The target is the ImmA/IrrE family metallo-endopeptidase from Schleiferilactobacillus harbinensis.

Target sequence: MNSDLLDYLLGVAWDNGIGYKLTPMDDDHWLPVYLPTHNLIIINTNWYISQQIPLQLAHEIGHALNGDSEYEYQACFSASSKVENEATRRGLELIIPHVYENIEPCDANYQHFMEALAIPSHYTSMVVGIIDNFFIEREN

Starting binder sequence: MLSEDIQRYIRFLLKTYFDYAGVDPDDFDEQFEKMLKRAEESGVKSIETVPSVLDSFVEDMDNQ

Backbone model:
């Protein structure tokens, strides 16, 4: 587990008034939780793929920063998928600038980044897009 | 009937909330039974649907 990345993400939660509990749950497959009414994130530190924990935390922070609520889920299943995708996008927008801050574009390796955090491959275009935008913004 | 895995998950999450919010632990057993009834009435069949029911439940609990 990358403790520097986790510390960074917890700092983001703290700075934004998001409550959090990192706790070893009784089952290593129990999912992370976001409780919108209390702005509280609960993360399973026993999660069976420990490399995924930073993105799990960032994803829940993404829900909090996006202001997601049950009222906004009143649409069909596809609207629910969109909300989850945007939470992941927001989470990656937190992670990528931190991880890449001292990396030159010629040394960037998105596949290595995705493998290190066990990021599902269907997020490849999202990851690459965010990395590309990061380098563009840094150059300007 | 809620599966034992779902009941264990509910118990864990509710206890975690009690610790976070400083709720009187003497109330836990009563609130746990009420939460189980709420989850059954909501048709909970899987762990991924528990958090939204729990969030609603603890909001109602805080407003009592």
């Amino acid at each position: 587990m990358n403790s520097d990345l986790l510390d960074y993400l917890l700092g983001v939660a703290w700075d934004n008034g998001i409550g959090y509990k990192l706790t070893p749950m009784d089952d290593d497959h129990w999912l992370p939780v976001y409780l919108p009414t209390h702005n509280l994130i609960i993360i399973n530190t026993n999660w069976y793929i420990s490399q995924q924990i930073p993105l799990q935390l960032a994803h829940e922070i993404g829900h909090a920063l996006n202001g997601d609520s049950e009222y906004e889920y009143q649409a069909c299943f596809s609207a629910s998928s969109k909300v989850e995708n945007e939470a992941t996008r927001r989470g990656l927008e937190l992670i990528i600038p931190h991880v890449y801050e001292n990396i030159e574009p010629c040394d960037a390796n998105y596949q290595h980044f995705m493998e290190a955090l066990a990021i599902p491959s269907h997020y490849t275009s999202m990851v690459v897009g965010i990395i590309d935008n990061f380098f563009i913004e840094r150059e300007n | 009937m809620l599966s034992e895995d779902i009941q264990r998950y509910i118990r864990f999450l509710l206890k975690t909330y009690f610790d976070y919010a400083g709720v009187d632990p003497d109330d836990f057993d009563e609130q746990f039974e009420k939460m189980l009834k709420r989850a059954e009435e909501s048709g909970v069949k899987s762990i991924e649907t528990v958090p939204s029911v729990l969030d609603s439940f603890v909001e109602d609990m805080d407003n009592q």

All structures and binding outcomes here are computational predictions, and none comes from an experiment.

## Step 1: Positions 52 and 59

How does a binder with S to P at position 52 and E to L at position 59 compare with its parent, the starting design, in affinity?

Prediction: It outperforms the parent, and both changes carry forward.

Both sit in the binder's third helix. S52 only grazes the target's E70, whereas P52 rests against its E72. L59 lies on the target's T37 as E59 did, but without a charge, and binder D55 loses touch with target P36. A stiffer backbone or a less polar contact could help, but their effects cannot be separated.

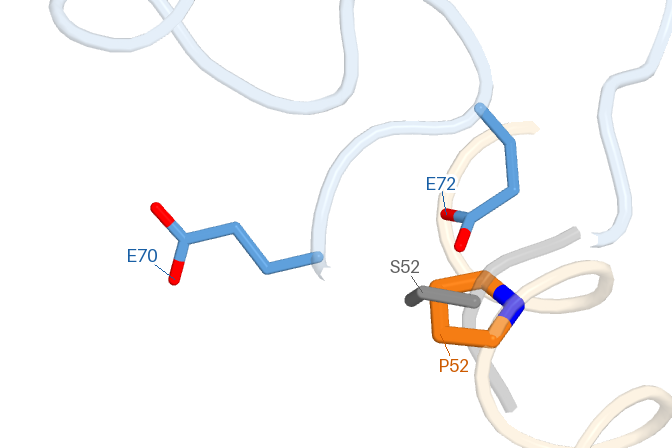
S to P at position 52 near target E70 and E72, with the old side chain gray, the new one orange and target residues blue. Only one of the repeated predictions is pictured each time, with dashes for its possible hydrogen bonds; some don't hold up in repeat predictions, and the text doesn't count them.

## Step 2: Position 58

Does V to S at position 58 weaken or strengthen the association?

Prediction: It does neither appreciably, so the parent stays.

In the third helix, V58 leans on the target's H38. Serine keeps that contact and adds a hydrogen bond, but binder L13 and L54 lose their packing on target V33 and L35. The polar gain and nonpolar losses may cancel.

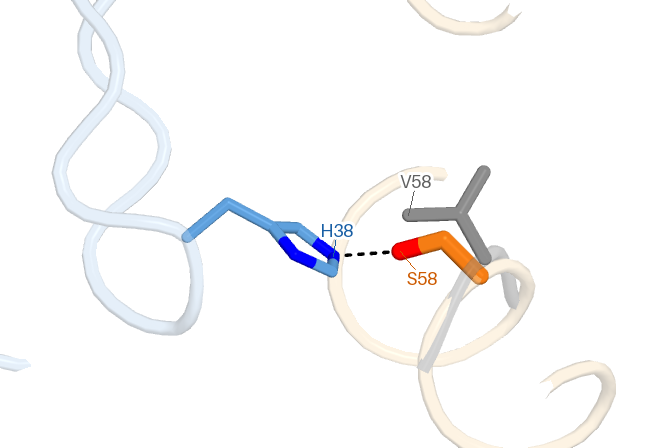
V to S at position 58 beside target H38.

## Step 3: Positions 13 and 55

After L to F at position 13 and D to S at position 55, does the binder attach better?

Prediction: No, it attaches far less well, and the pair is dropped.

In the parent, first-helix L13 meets the target's V33, while third-helix D55 lies against target L35 and T37 and hydrogen-bonds to T37 and H38. The variant has no reliable bound structure. Phenylalanine may crowd the interface, or serine may be too short to preserve those bonds.

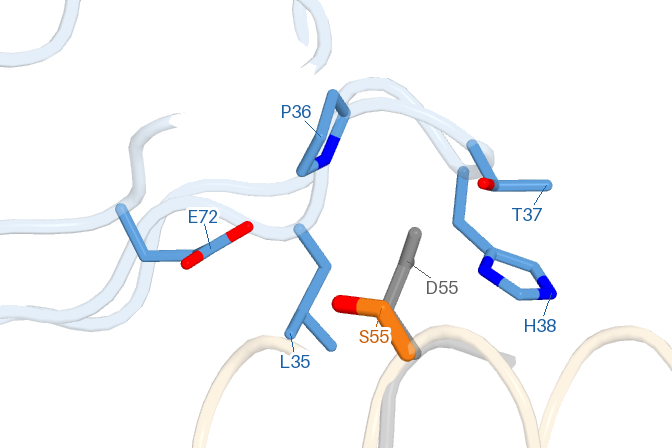
D to S at position 55, laid onto the parent's pose, with target L35, P36, T37, H38 and E72.

## Step 4: Position 54

Is L to G at position 54 enhancing, neutral or detrimental for affinity?

Prediction: Strongly detrimental, so leucine remains.

L54 reaches from the third helix to the target's L35. With glycine, the binder cannot be placed with confidence. Removing the side chain probably costs both hydrophobic packing and helix stability, since glycine makes a backbone more flexible.

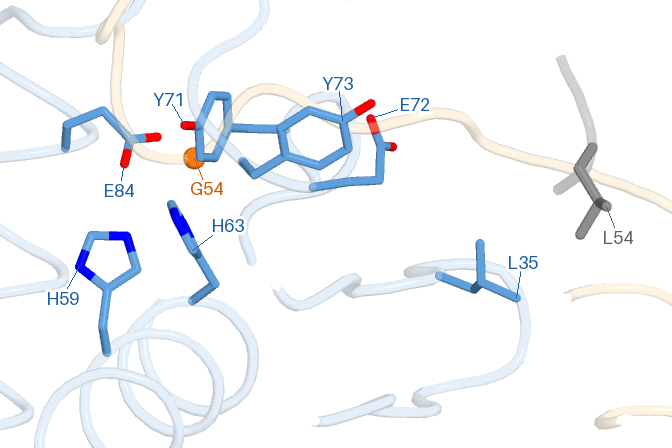
L to G at position 54, laid onto the parent's pose, with target L35 and nearby residues including H59 and H63.

## Step 5: Position 20

Does Y to F at position 20 compromise recognition of the target?

Prediction: Yes, recognition suffers, and tyrosine is kept.

Binder Y20, in the first helix, lies across the target's strand residues G19 and L40. Phenylalanine keeps only L40. The missing hydroxyl has no apparent hydrogen bond to the target, so its value may lie in extending the side chain's reach.

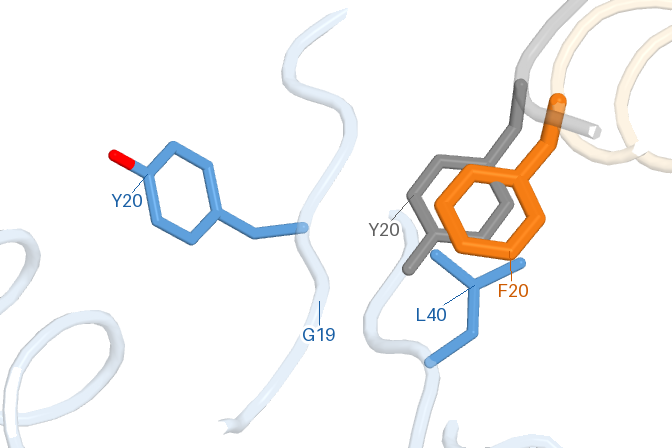
Y to F at binder position 20, with target G19, Y20 and L40.

## Step 6: Positions 8 and 51

How does the variant with R to V at position 8 and P to W at position 51 compare with the parent?

Prediction: It falls short in affinity and is set aside.

First-helix R8 lies along the target's W30, while the shorter valine merely brushes W30 and D26. In the third helix, P51 touches target V33 and E72, but tryptophan meets P36 and Y73 instead. Binder D55 and L59 gain backbone hydrogen bonds with target H38, which apparently do not make up for the altered packing. Either change could be responsible.

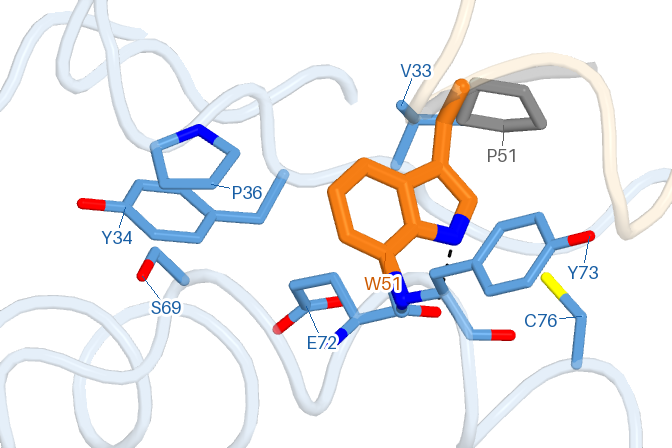
P to W at position 51 among target residues including V33, P36, E72 and Y73.

## Step 7: Positions 13 and 51

Do L to Q at position 13 and P to K at position 51 weaken or strengthen the association?

Prediction: They weaken it greatly, and neither is retained.

Both original residues rest on the target's V33, and P51 also touches target E72. No dependable pose emerges for the variant. Bringing an amide and a charge to a hydrophobic valine is plausibly costly, though the blame cannot be divided.

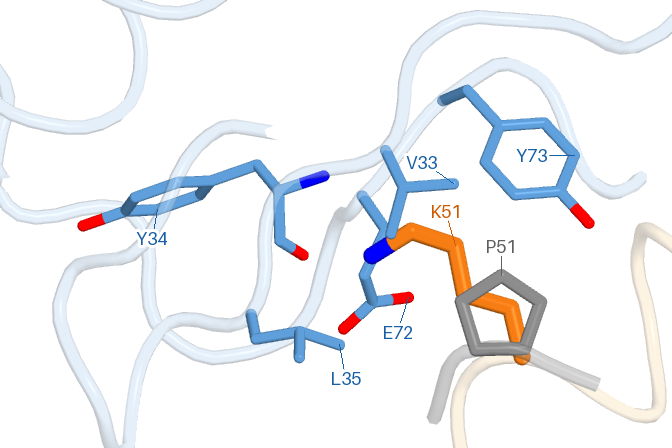
P to K at position 51, laid onto the parent's pose, with target V33, Y34, L35, E72 and Y73.

## Step 8: Position 52

Does the binder attach better after P to A at position 52?

Prediction: No, it attaches about as before, and proline stays.

Alanine trades proline's contact with target E72 for one with Y73, and binder D55 regains target P36. This suggests that neither the proline ring nor its particular partner is essential.

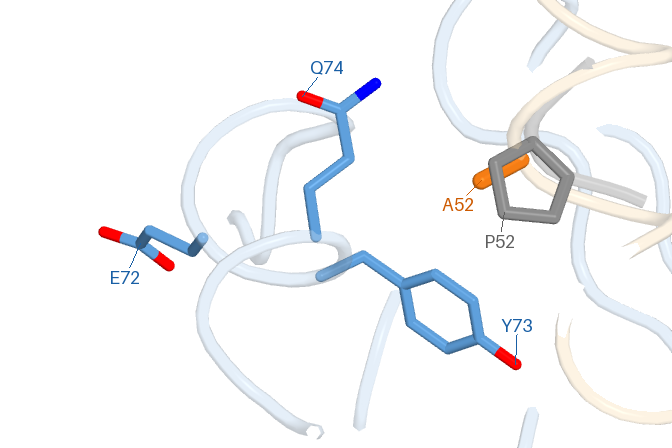
P to A at position 52 near target E72, Y73 and Q74.

## Step 9: Position 12

How should F to K at position 12 be classed for affinity: enhancing, neutral or detrimental?

Prediction: Enhancing, and this variant becomes the parent.

From the first helix, F12 covers the target's T23, M25 and W30. Lysine gives up W30 but still lies along T23 and M25, and it hydrogen-bonds to T23 and the backbone of target P24. Binder Y20 also picks up target K21. The site seems to suit a carbon chain ending in a hydrogen-bond donor, which phenylalanine lacks.

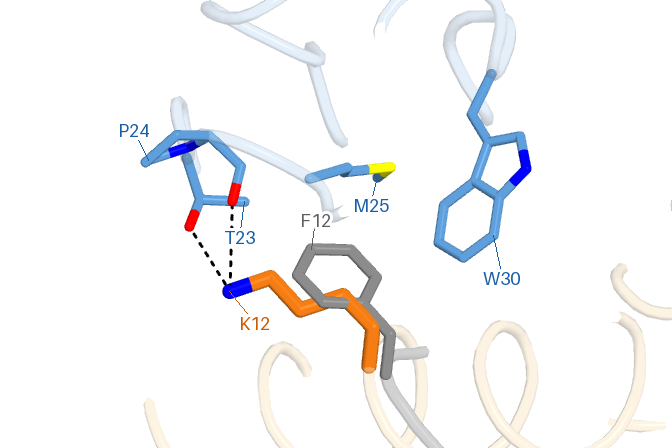
F to K at position 12 with target T23, P24, M25 and W30.

## Step 10: Position 9

Is recognition compromised by Y to V at position 9?

Prediction: Yes, severely, so the parent stands.

First-helix Y9 rests against the target's W30, and the valine variant yields no trustworthy pose. A short, branched side chain probably cannot replace the broad contact between two aromatics, and valine is also less comfortable in a helix.

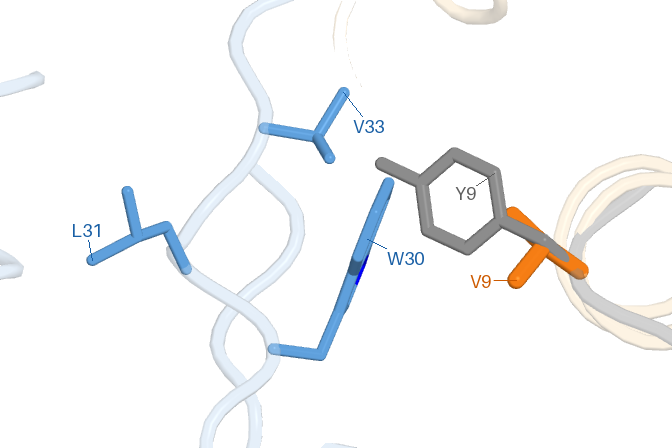
Y to V at position 9 with target W30, L31 and V33.

## Step 11: Position 20

Where does Y to P at position 20 leave affinity relative to the parent?

Prediction: It falls far short, and the change is discarded.

Binder Y20 now spans the target's G19, K21 and L40. With proline, the bound arrangement is uncertain. Proline lacks both tyrosine's reach and the backbone NH that a helix uses, so it may disturb contact and fold together.

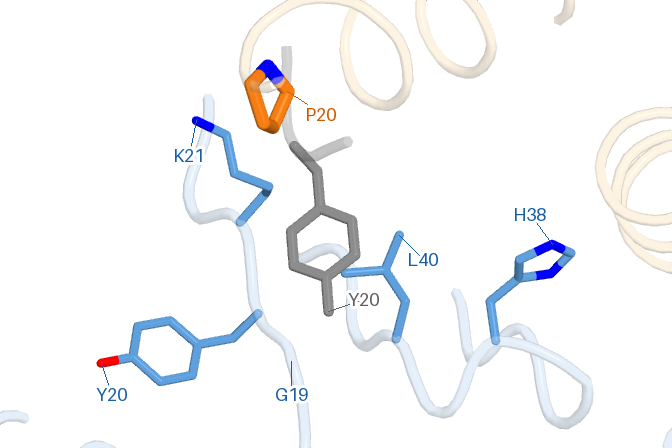
Y to P at binder position 20, laid onto the parent's pose, with target G19, Y20, K21, H38 and L40.

## Step 12: Position 12

Does K to W at position 12 strengthen the association or weaken it?

Prediction: It weakens it, so lysine stays.

Tryptophan packs against the target's M25, W30 and I42 but forfeits lysine's hydrogen bonds to T23 and P24. Binder Y20 also loses target G19 and K21. The variant gains a salt bridge from binder R8 to target D27 and a hydrogen bond from binder Y17 to target H38, and binder D55 is no longer close to the like-charged target E70. These benefits seem too small to compensate. As with phenylalanine, aromatic bulk appears less useful here than a flexible donor.

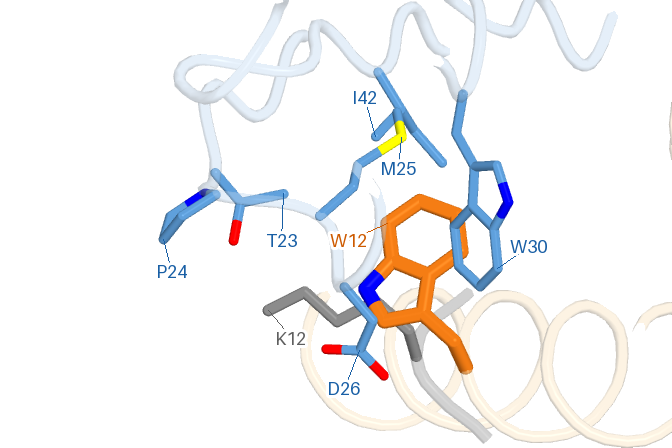
K to W at position 12 with target T23, P24, M25, D26, W30 and I42.

## Step 13: Positions 52 and 58

With P to G at position 52 and V to Q at position 58, does the binder attach better?

Prediction: No, it attaches less well, and both changes are left behind.

P52, which touches the target's E70 in this parent, becomes a glycine that only skims target Y71 and Q74. Q58 loses valine's contact with target H38 and finds no lasting replacement. Binder K12 and L13 also lose packing on target T23 and V33. Both positions tolerated other residues earlier, so the cause may be glycine's flexibility, glutamine's fit or both.

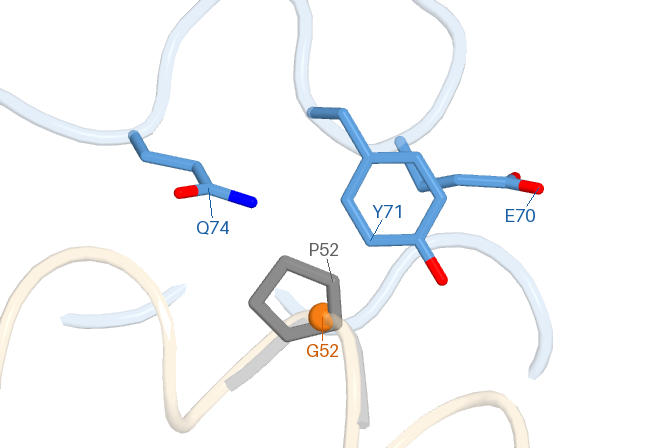
P to G at position 52 near target E70, Y71 and Q74.

## Step 14: Positions 20 and 48

Taken together, are Y to L at position 20 and E to D at position 48 enhancing, neutral or detrimental?

Prediction: Strongly detrimental to affinity, so the parent is unchanged.

Leucine keeps the target's K21 and L40 but misses G19, and binder K12 stops packing against target T23. Position 48, in a binder loop, holds no steady target contact with either acid. The earlier results at position 20 make the loss of tyrosine the likelier cause, although this pair does not isolate it.

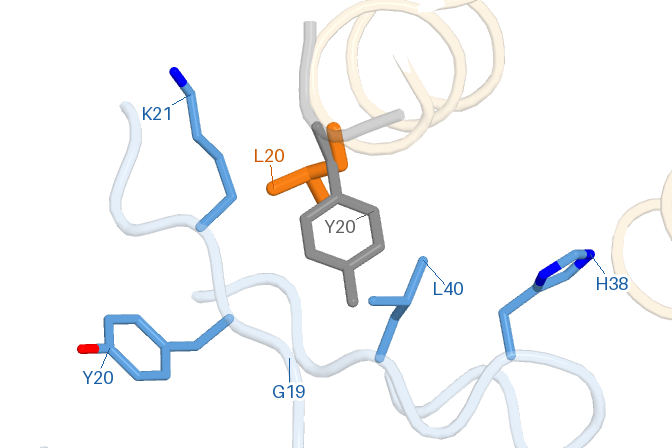
Y to L at binder position 20 with target G19, Y20, K21, H38 and L40.

## Step 15: Position 17

Does Y to F at position 17 compromise recognition?

Prediction: No, recognition improves, giving a new parent.

Both rings reach from the first helix to the target's H38, so the contacts do not explain the gain. Perhaps the hydroxyl is costly to shield from water. The same substitution was unfavorable at position 20, which shows how much the surroundings matter.

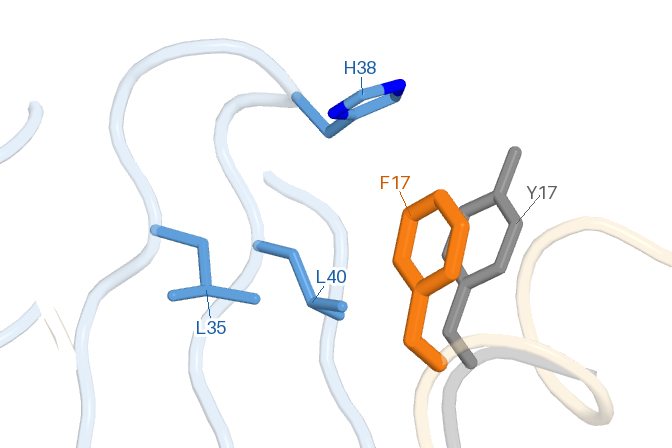
Y to F at position 17 with target L35, H38 and L40.

## Step 16: Positions 12 and 51

How does affinity with K to R at position 12 and P to A at position 51 compare with the parent's?

Prediction: The variant outperforms the parent, and both changes carry forward.

In this parent, K12 hydrogen-bonds to the target's T23 and packs against T23, M25 and W30. Arginine keeps that bond and the M25 and W30 contacts, adding a hydrogen bond to the P24 backbone and a salt bridge with target D26. A51 rests on target V33 as proline did.

Binder D5 and Y9 gain hydrogen bonds to target W30 and the L31 backbone, respectively, though D5 also nears the like-charged target D27. Arginine's broad, charged tip is an attractive explanation, but alanine may contribute too.

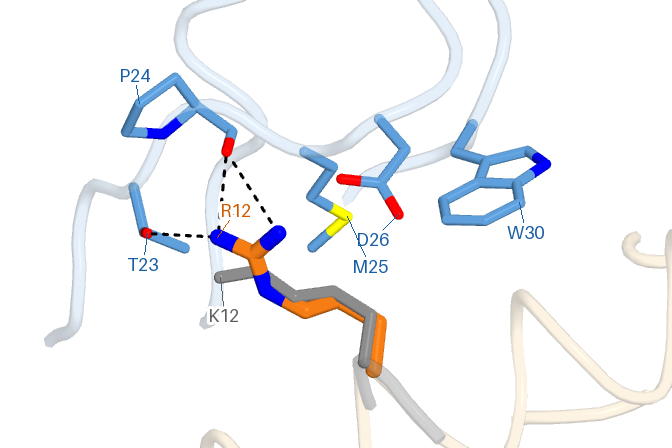
K to R at position 12 with target T23, P24, M25, D26 and W30.

## Step 17: Position 59

Does L to Y at position 59 weaken or strengthen the association?

Prediction: It does neither to any clear degree, and leucine stays.

Both side chains lie on the target's T37. The larger ring finds no additional partner, which may be why it brings no benefit.

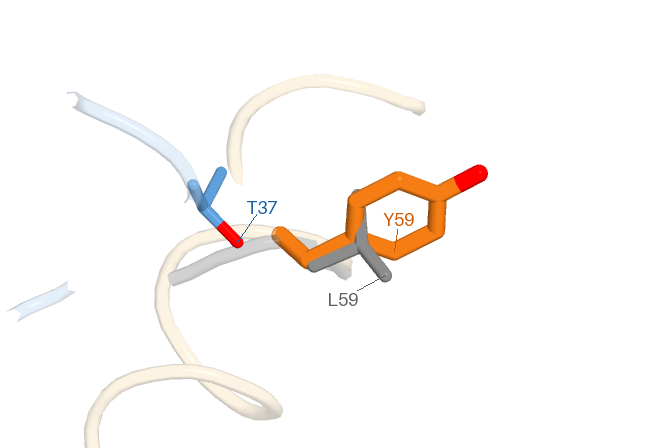
L to Y at position 59 beside target T37.

## Step 18: Positions 8 and 48

After R to L at position 8 and E to N at position 48, does the binder attach better?

Prediction: No, it attaches much as before, so the parent is kept.

Leucine preserves arginine's packing on the target's W30, suggesting that this contact needs no charge. E48 touches target L31 in this parent, while asparagine hardly reaches it. Binder R12 loses its hydrogen bonds to target T23 and P24 without an evident penalty, a caution against reading too much into individual bonds.

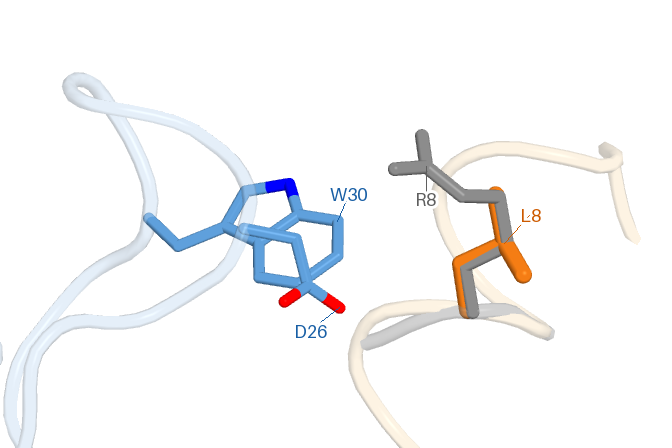
R to L at position 8 with target D26 and W30.

## What the target wants

The best design comes from step 16 and is predicted to bind far better than the start, with a confidently modelled interface. It carries F to R at position 12, Y to F at position 17, P to A at position 51, S to P at position 52 and E to L at position 59.

Final binder sequence: MLSEDIQRYIRRLLKTFFDYAGVDPDDFDEQFEKMLKRAEESGVKSIETVAPVLDSFVLDMDNQ

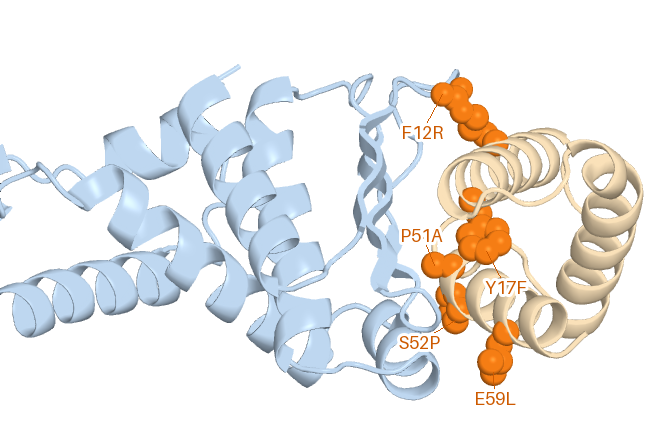
The final complex, with the target pale blue, the binder pale orange and side chains that differ from the start as orange spheres.

In the binder's first helix, the predictions favor tyrosine at position 9 against target W30, phenylalanine at 17 against target H38, and tyrosine at 20 across target G19, K21 and L40. At 12 they favor a long, positively charged donor that can reach the target's T23 to D26 stretch.

In the third helix, they favor leucine at 54 against target L35. On evidence from paired changes only, they also support keeping D55 by target T37, and L13 and a compact residue at 51 on target V33. There is more freedom at 52 (proline or alanine), 58 (valine or serine), 59 (leucine or tyrosine) and apparently 8 (arginine or leucine).

The predictions argue against aromatics at binder position 12, shrinking the side chains at 9, 20 or 54, and bringing polar residues to target V33 from both 13 and 51.